Nanobody mutants against ribosomal protein uL10

The binder covers a largely helical face of uL10, a large ribosomal subunit protein from the Patescibacteria group. On this surface, hydrophobic side chains lie among charged ones and are bordered by loops and short strands. All structures and shifts in binding here come from computation, and none is confirmed by measurement.

Target sequence: MAITKEKKQAIVKELKEKFDKQKSIVFIDYAGTSVQNLTTLRKNLRETGNELKIAKKTLISRVFKDVDVSGLEGQVGVVFGYEDETSSSKNVYEFTKTHKSIKILGGLLEGNFFEASDVIKLAKLPSKDELLGQLVGILNAPISNFAYVLSGPTSQFVQVLNQIKSKK

Starting nanobody: EVQLVESGGGLVQPGGSLRLSCAASGRTIIPVEMGWFRQAPGQEREFVALIHAIYGVTDYSDSAKGRFTISRDNAKNTVYLQMNSLKPEDTGVYFCAARVLSDLGRVYWGQGTQVTVSS

A model of the two together, with the target as the first chain:
């Protein structure tokens, strides 16, 4: 049965409210995903301050005007991240490792669209808590120009700062 | 190729204010870390302020704390440095620096903008 104009308007209003509260968005293709696996995904997301919303592409596109939602493949779901900027991408990415029917289509962060490969890179960044622990530790300890193995983005930036602060 | 363009420098009297901007240009650029460094004549480049463009976490040099505020507009890939209560010691060329998601092993630098604080 077709959705009434009033029901469509209510869905769009709900999506706009979530869009106004979010700190990040991941678009997924859930085609071929069982109801049980979708329920598991919803539970995992909710536990970490994220939320999956499924709606017709036409309704999603009314809210996300900077994204060509009609060009996204498959059955589209929107993951809203409310707690921080990477939790949504991290949780979705972890879920895709064991549930291949879920695919990352892209993401949105503060007006910038991220392609699927960039969403995965974002998921691999240190968490906000890990970053804050690293910065606080460096500020409270002597800055060293040691050749720390620069294995992550944060470590490399800190090493540049240490070199500059120490005047090399 | 990532290009950083600073603007907003100029001549100001002690106690005055300036707002610097740094826009990162290039298709599909996603800044992760952006910051400001400065260099006075005959001196080495020194850290002023940084911001993590994804999380918004900030850090300041001792000389900048309380007077300078770094902020971001990720939709424009732009970072700002609001400099208040300027002193002659703040005079120098201010450089923007950035690391981007696609190449986290590289630091990109702008050409610099001159800030002169004199009576």

Residues are numbered sequentially along each chain, without an antibody numbering scheme. Every change is in the binder. Each mutant is built on and compared with the working design, the best so far, which is initially the starting nanobody.

1. Once E33V in CDR1 and H52I in CDR2 are made, the predicted interaction is undermined. E33 only grazes target F157, whereas V33 meets target L150, and I52 keeps the histidine's contact with target L131. The binder shifts, bringing its V32 and L104 against target L125, but binder V57 leaves target L135 and binder N74 loses its hydrogen bond to target E110. These losses may outweigh the new hydrophobic contacts. Neither change is kept.

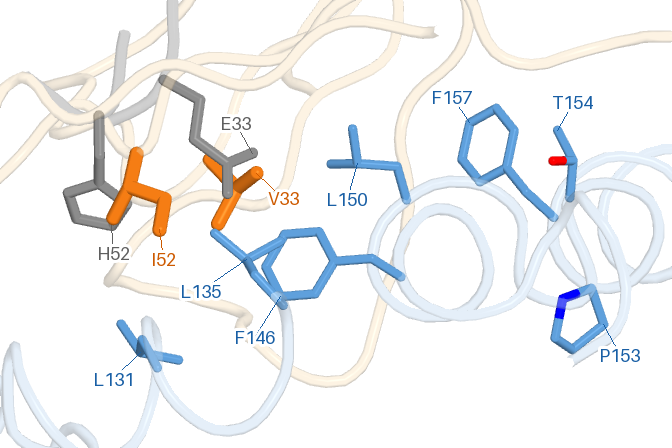
H52I and E33V near target L131, L150 and F157, with old side chains gray, new ones orange and target residues blue. Here and below, any dashes link polar atoms that lie close in one sampled model; the description keeps to bonds found in a majority of the models.

2. With Y55F in CDR2, the binder is expected to bind less strongly. Y55 lies against target E85, T86, S127, K128 and L131, hydrogen bonding to T86 and the backbone of P126. Phenylalanine keeps most of the packing in a shifted pose but loses those bonds and the S127 contact. The hydroxyl probably anchors the ring at this polar edge, so tyrosine stays.

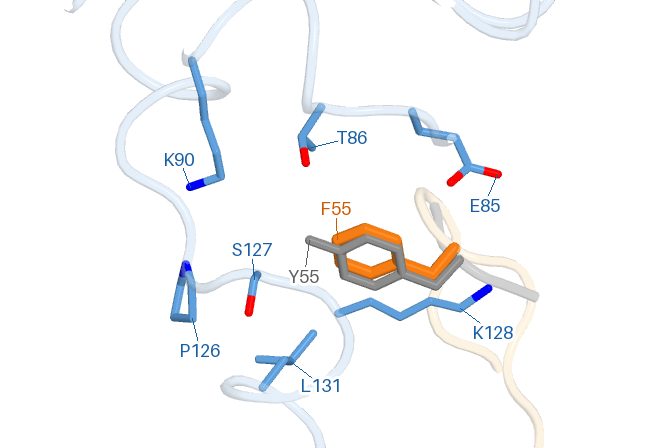
Y55F among target E85, T86, P126, K128 and L131.

3. The V107F mutant should bind about as well as the working design. In CDR3, V107 has no consistent partner, while the larger ring reaches target F146 and V149 as the binder shifts. This extra hydrophobic contact brings no clear benefit, and the change is dropped.

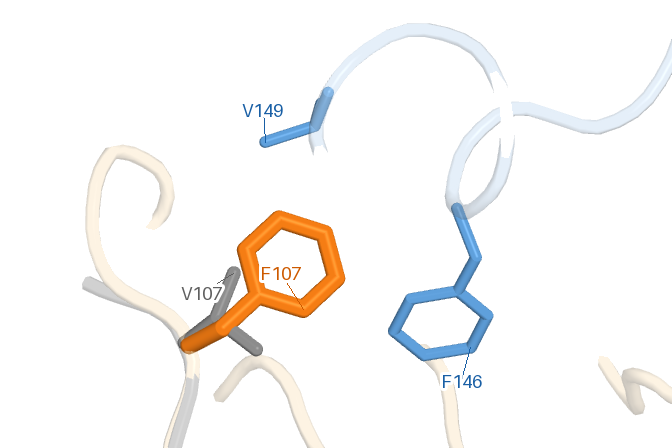
V107F beside target F146 and V149, with the old binder overlaid on the new pose.

4. S102R, also in CDR3, is predicted to enhance affinity. The short serine only brushes target K121, whereas arginine forms a salt bridge with target D118. Its length and positive charge suit that carboxylate, which likely explains the gain. This mutant becomes the working design.

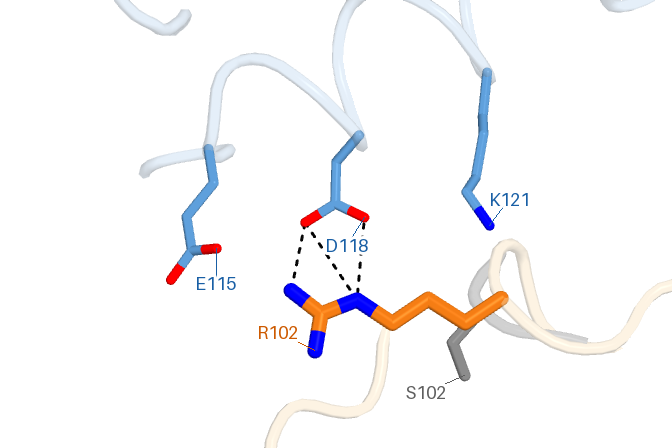
S102R near target E115, D118 and K121, with the old binder overlaid on the new pose.

5. The binder bearing V107I is modelled to stick about as well as the working design. Valine here makes slight contact with target L150, and isoleucine settles against target F157 and V160 in a shifted pose. Again, new hydrophobic partners for this position make little difference, and valine stays.

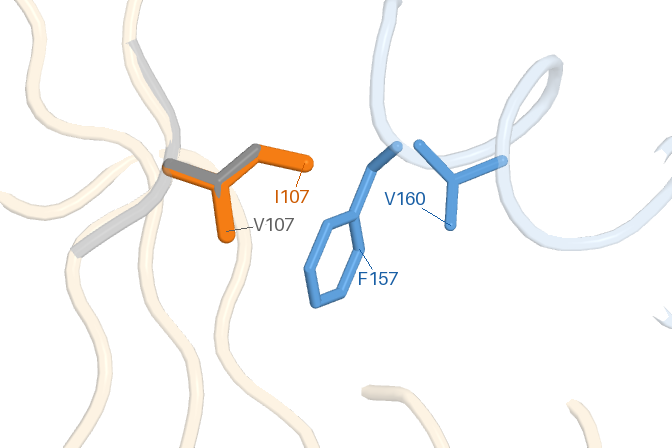
V107I beside target F157 and V160, with the old binder overlaid on the new pose.

6. Once I30F is made in CDR1, the computed interaction weakens. I30 rests on target F114 and D118. The phenylalanine meets target L109 and N112 instead, and the binder moves, with its R102 now also lying against D118. The ring may be too bulky for the isoleucine's site, and it is not kept.

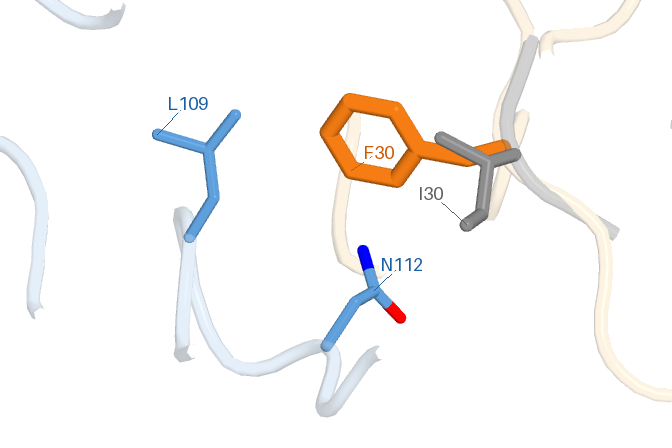
I30F beside target L109 and N112, with the old binder overlaid on the new pose.

7. If the binder carries I30T, it is predicted to bind less strongly. Threonine retains target F114 but loses D118, against which binder R102 again settles as the pose shifts. Since a larger residue and a smaller, more polar one both fall short, the site seems to favor isoleucine's size and hydrophobicity. I30 stays.

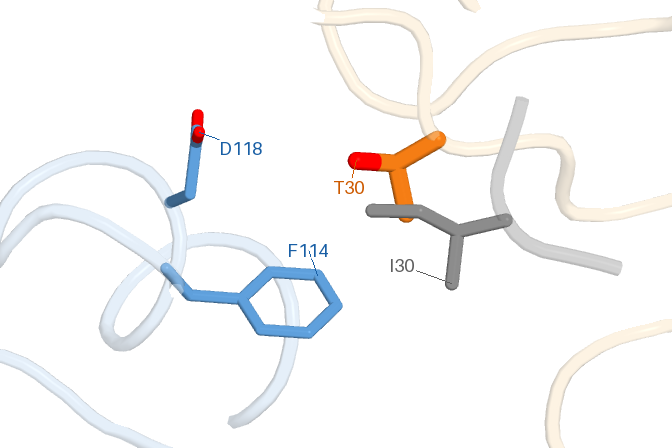
I30T beside target F114 and D118.

8. The mutant with I51Y in CDR2 and L104R in CDR3 should bind more tightly than the working design. Position 51 has no lasting target contact with either residue. L104 only skims target L125, while R104 lies against it, as arginine's long aliphatic stem allows. The binder shifts and its R72 loses a salt bridge to target E110. The closer L125 contact may help, but so might an indirect effect of Y51, and neither change is tested alone. Both join R102 in the working design.

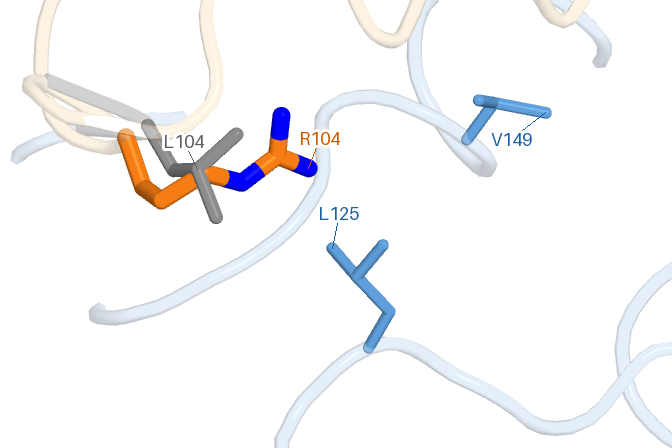
L104R near target L125 and V149, with the old binder overlaid on the new pose.

9. G35L, in CDR1, is predicted to be roughly neutral for affinity. The pose shifts, but neither glycine nor leucine makes steady contact with the target. The added bulk appears tolerated without being useful, and G35 stays.

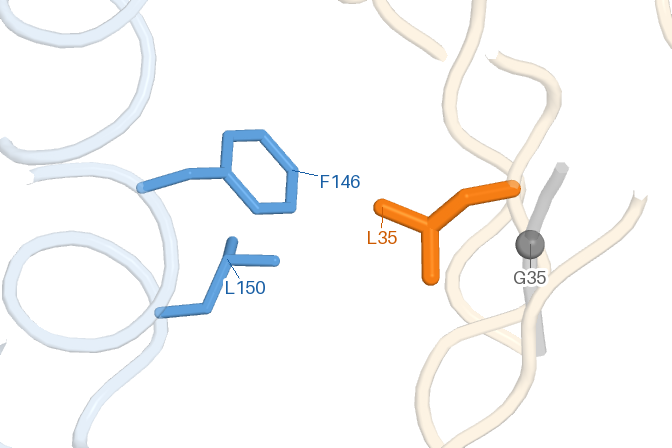
G35L with target F146 and L150.

10. The binder bearing A53T in CDR2 together with V107I is expected to stick less well than the working design. Position 53 has no regular partner before or after. V107 now rests on target L150, which I107 gives up for a glancing contact with target Q163. The shifted pose restores the salt bridge from binder R72 to target E110, evidently without compensating. V107I was about neutral on an earlier design, so A53T may contribute, but it is not isolated. Both are dropped.

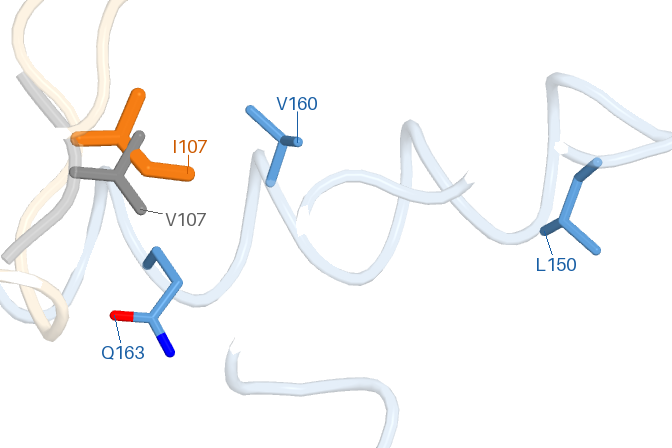
V107I near target L150, V160 and Q163.

11. Once L50V and D59S are made in CDR2, the predicted interaction is weaker. In the working design, L50 meets target F146 and D59 meets target L135, and both shorter replacements lose contact. As the binder shifts, its R102 settles against target D118, but its Y55 loses a hydrogen bond to the backbone of target K128. Lost reach is a plausible cause, though it cannot be assigned to either change. Neither is kept.

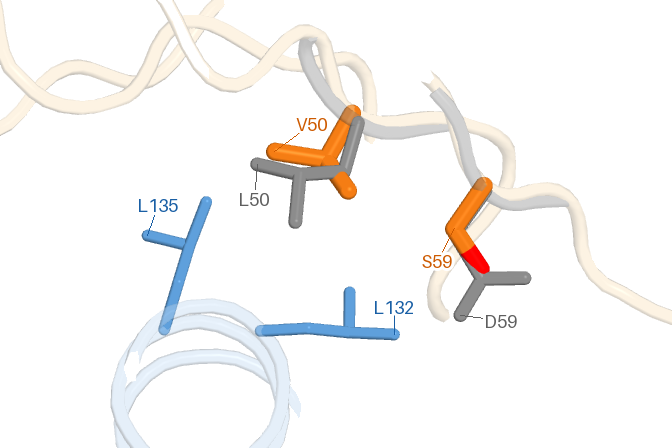
L50V and D59S with target L132 and L135, the old binder overlaid on the new pose.

12. With D59G in CDR2 and R99K in CDR3, the binder is expected to bind about as strongly as before. G59 leaves target L135 and only grazes target Q163. R99 touches target L150 and hydrogen bonds to the backbone of target V149, while K99 has no steady partner. The binder adopts a different pose, so the tie says little about whether the old contacts matter in the original one. The working design is unchanged.

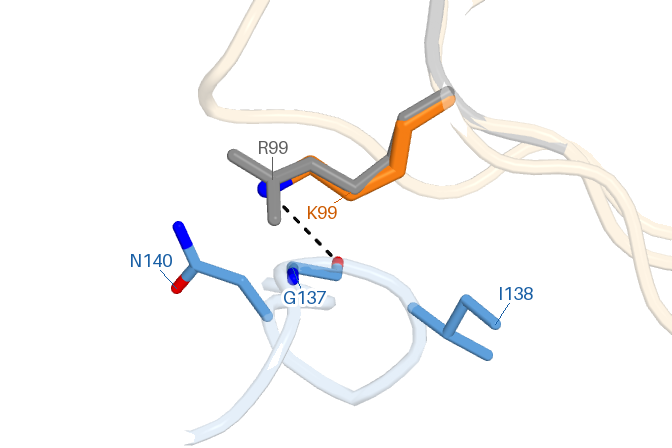
R99K with target G137, I138 and N140, the old binder overlaid on the new pose.

13. The L101V mutant should bind far less tightly than the working design. L101, in CDR3, nestles among target D118, K121, L122 and L125, where it can meet both leucines and the carbon portions of the charged side chains. With valine, no reliable placement of the binder emerges. A shorter side chain, branched next to the backbone, may fail to fill this site. Leucine stays.

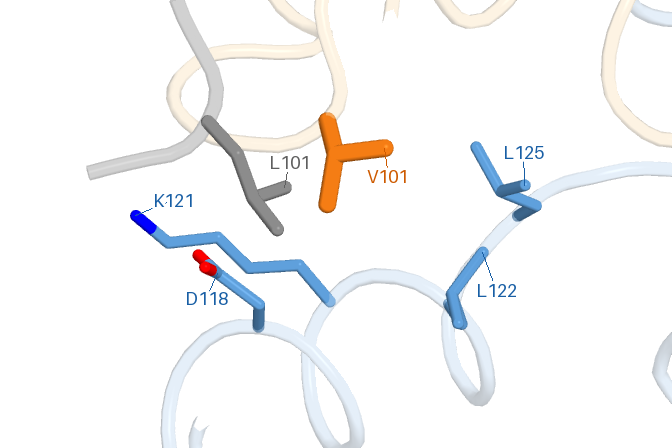
L101V with target D118, K121, L122 and L125.

14. L101H is predicted to reduce affinity sharply. The binding arrangement again becomes too uncertain to assign contacts. Histidine has more reach than valine but is flat and polar, which suggests that the patch around target L122 and L125 needs an aliphatic side chain as well as sufficient length. The change is dropped.

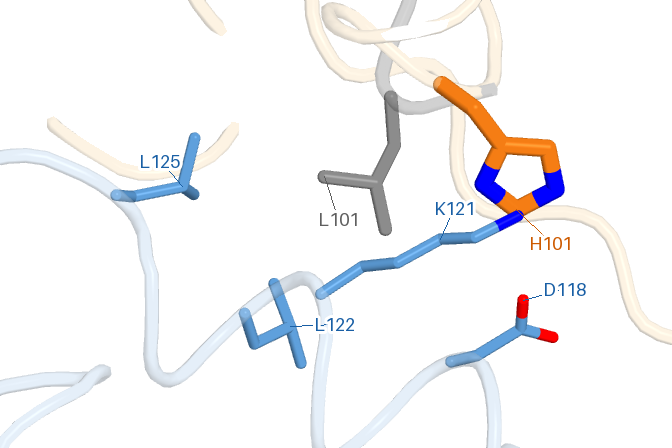
L101H with target D118, K121, L122 and L125.

15. The binder bearing V32L in CDR1 and L101I is modelled to stick far less well than the working design. V32 and L101 both touch target L125, and the mutant has no dependable pose. Isoleucine matches leucine in size and hydrophobicity, so branching may matter at 101, although a larger residue at 32 could also crowd the shared site. Neither change is kept.

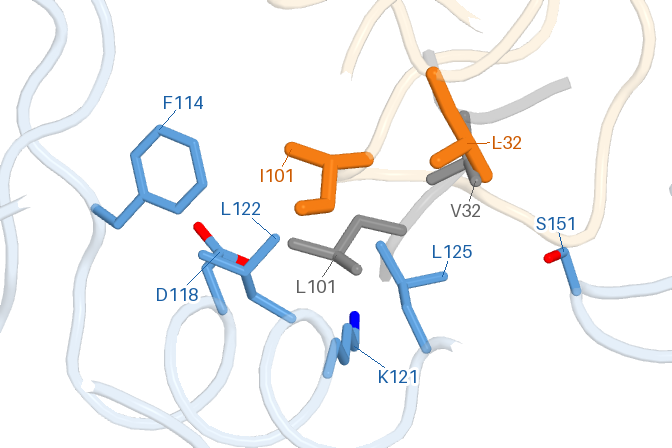
L101I and V32L near target F114, D118, L122 and L125.

16. Once I30P in CDR1 and G105D in CDR3 are made, the computed interaction is greatly undermined. Proline trades target F114 and D118 for N112, while position 105 has no stable contact either way. The binder shifts, separating its V32 from target L125 and breaking the bond from its Y55 to the backbone of target K128. Proline may distort CDR1 while removing the isoleucine's packing, but its effect is not isolated. Both are dropped.

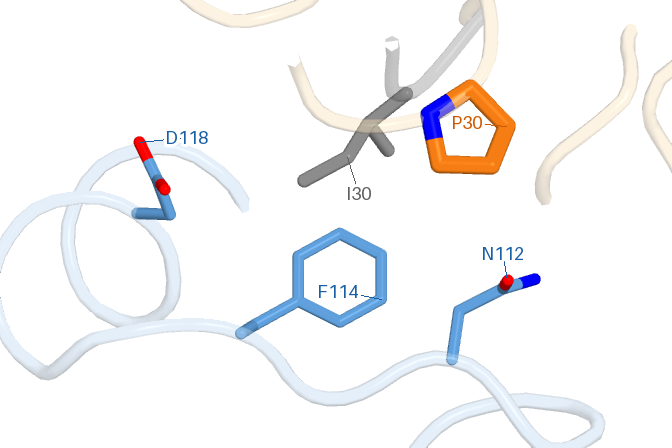
I30P near target N112, F114 and D118.

17. If the binder carries G105D and V107I, it is predicted to bind about as strongly as the working design. D105, like glycine, finds no consistent partner, and I107 loses valine's contact with target L150 as the pose shifts. That contact seems dispensable. The result also points toward I30P and A53T as the likelier liabilities in the earlier pairs. The working design is unchanged.

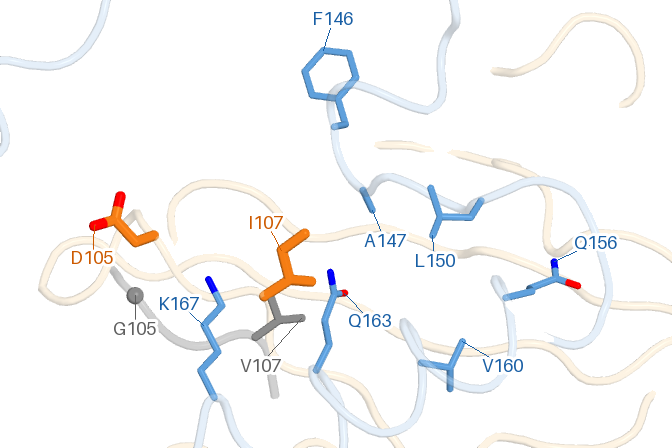
V107I and G105D with target F146, L150, V160 and Q163.

18. The mutant with H52L in CDR2 and V107F should bind less tightly than the working design. L52 keeps target L131 and adds L132, while F107 leaves target L150 for I138. In the shifted pose, binder F37 gains target L139 and binder V57 gains target K128. However, binder Y55 loses its hydrogen bonds to target T86 and the K128 backbone, which may cost more than the new packing returns. Neither change is kept.

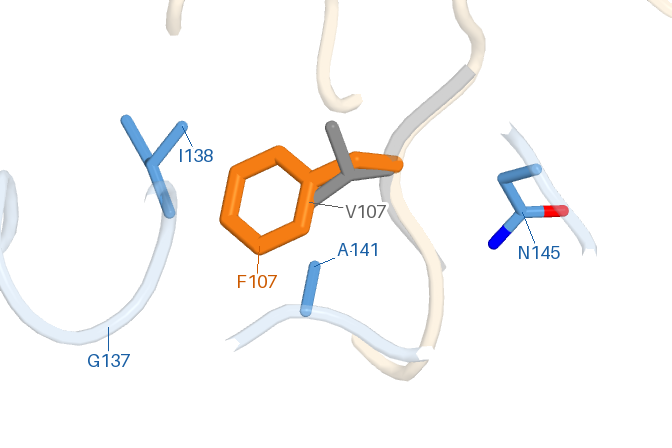
V107F near target G137, I138 and A141, with the old binder overlaid on the new pose.

The best design overall carries I51Y, S102R and L104R. It is predicted to bind far better than the starting nanobody, with moderate confidence in the modelled interface.

Final nanobody: EVQLVESGGGLVQPGGSLRLSCAASGRTIIPVEMGWFRQAPGQEREFVALYHAIYGVTDYSDSAKGRFTISRDNAKNTVYLQMNSLKPEDTGVYFCAARVLRDRGRVYWGQGTQVTVSS

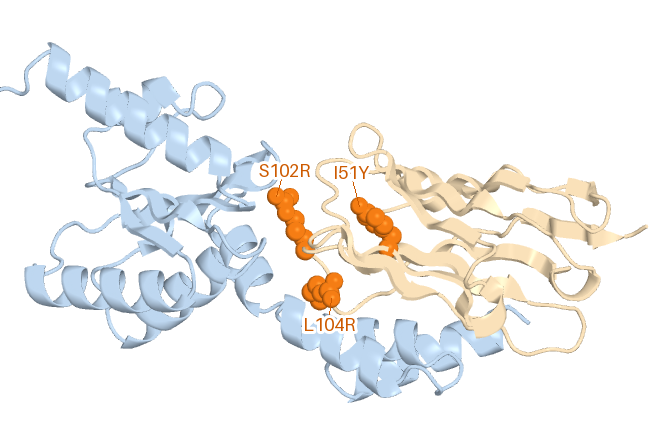
The final complex, with the target pale blue, the binder pale orange and the side chains that differ from the start as orange spheres.

For this target, the predictions favor a binder that covers the patch around target F114, D118, L122 and L125 with closely fitted aliphatic side chains, chiefly leucine at binder 101 and isoleucine at binder 30. They favor arginine at 102 to pair with target D118, and tyrosine at 55 to combine ring packing with hydrogen bonds to target T86 and the nearby backbone. R104, against target L125, is supported only together with Y51. Binder V32, E33, L50, H52 and D59 are worth retaining, with less certainty because they are changed only in pairs.

The predictions argue against replacing L101 or I30, removing the Y55 hydroxyl, or gaining hydrophobic contacts at the expense of Y55's hydrogen bonds. Extra bulk at 35 or 107 offers no clear predicted gain.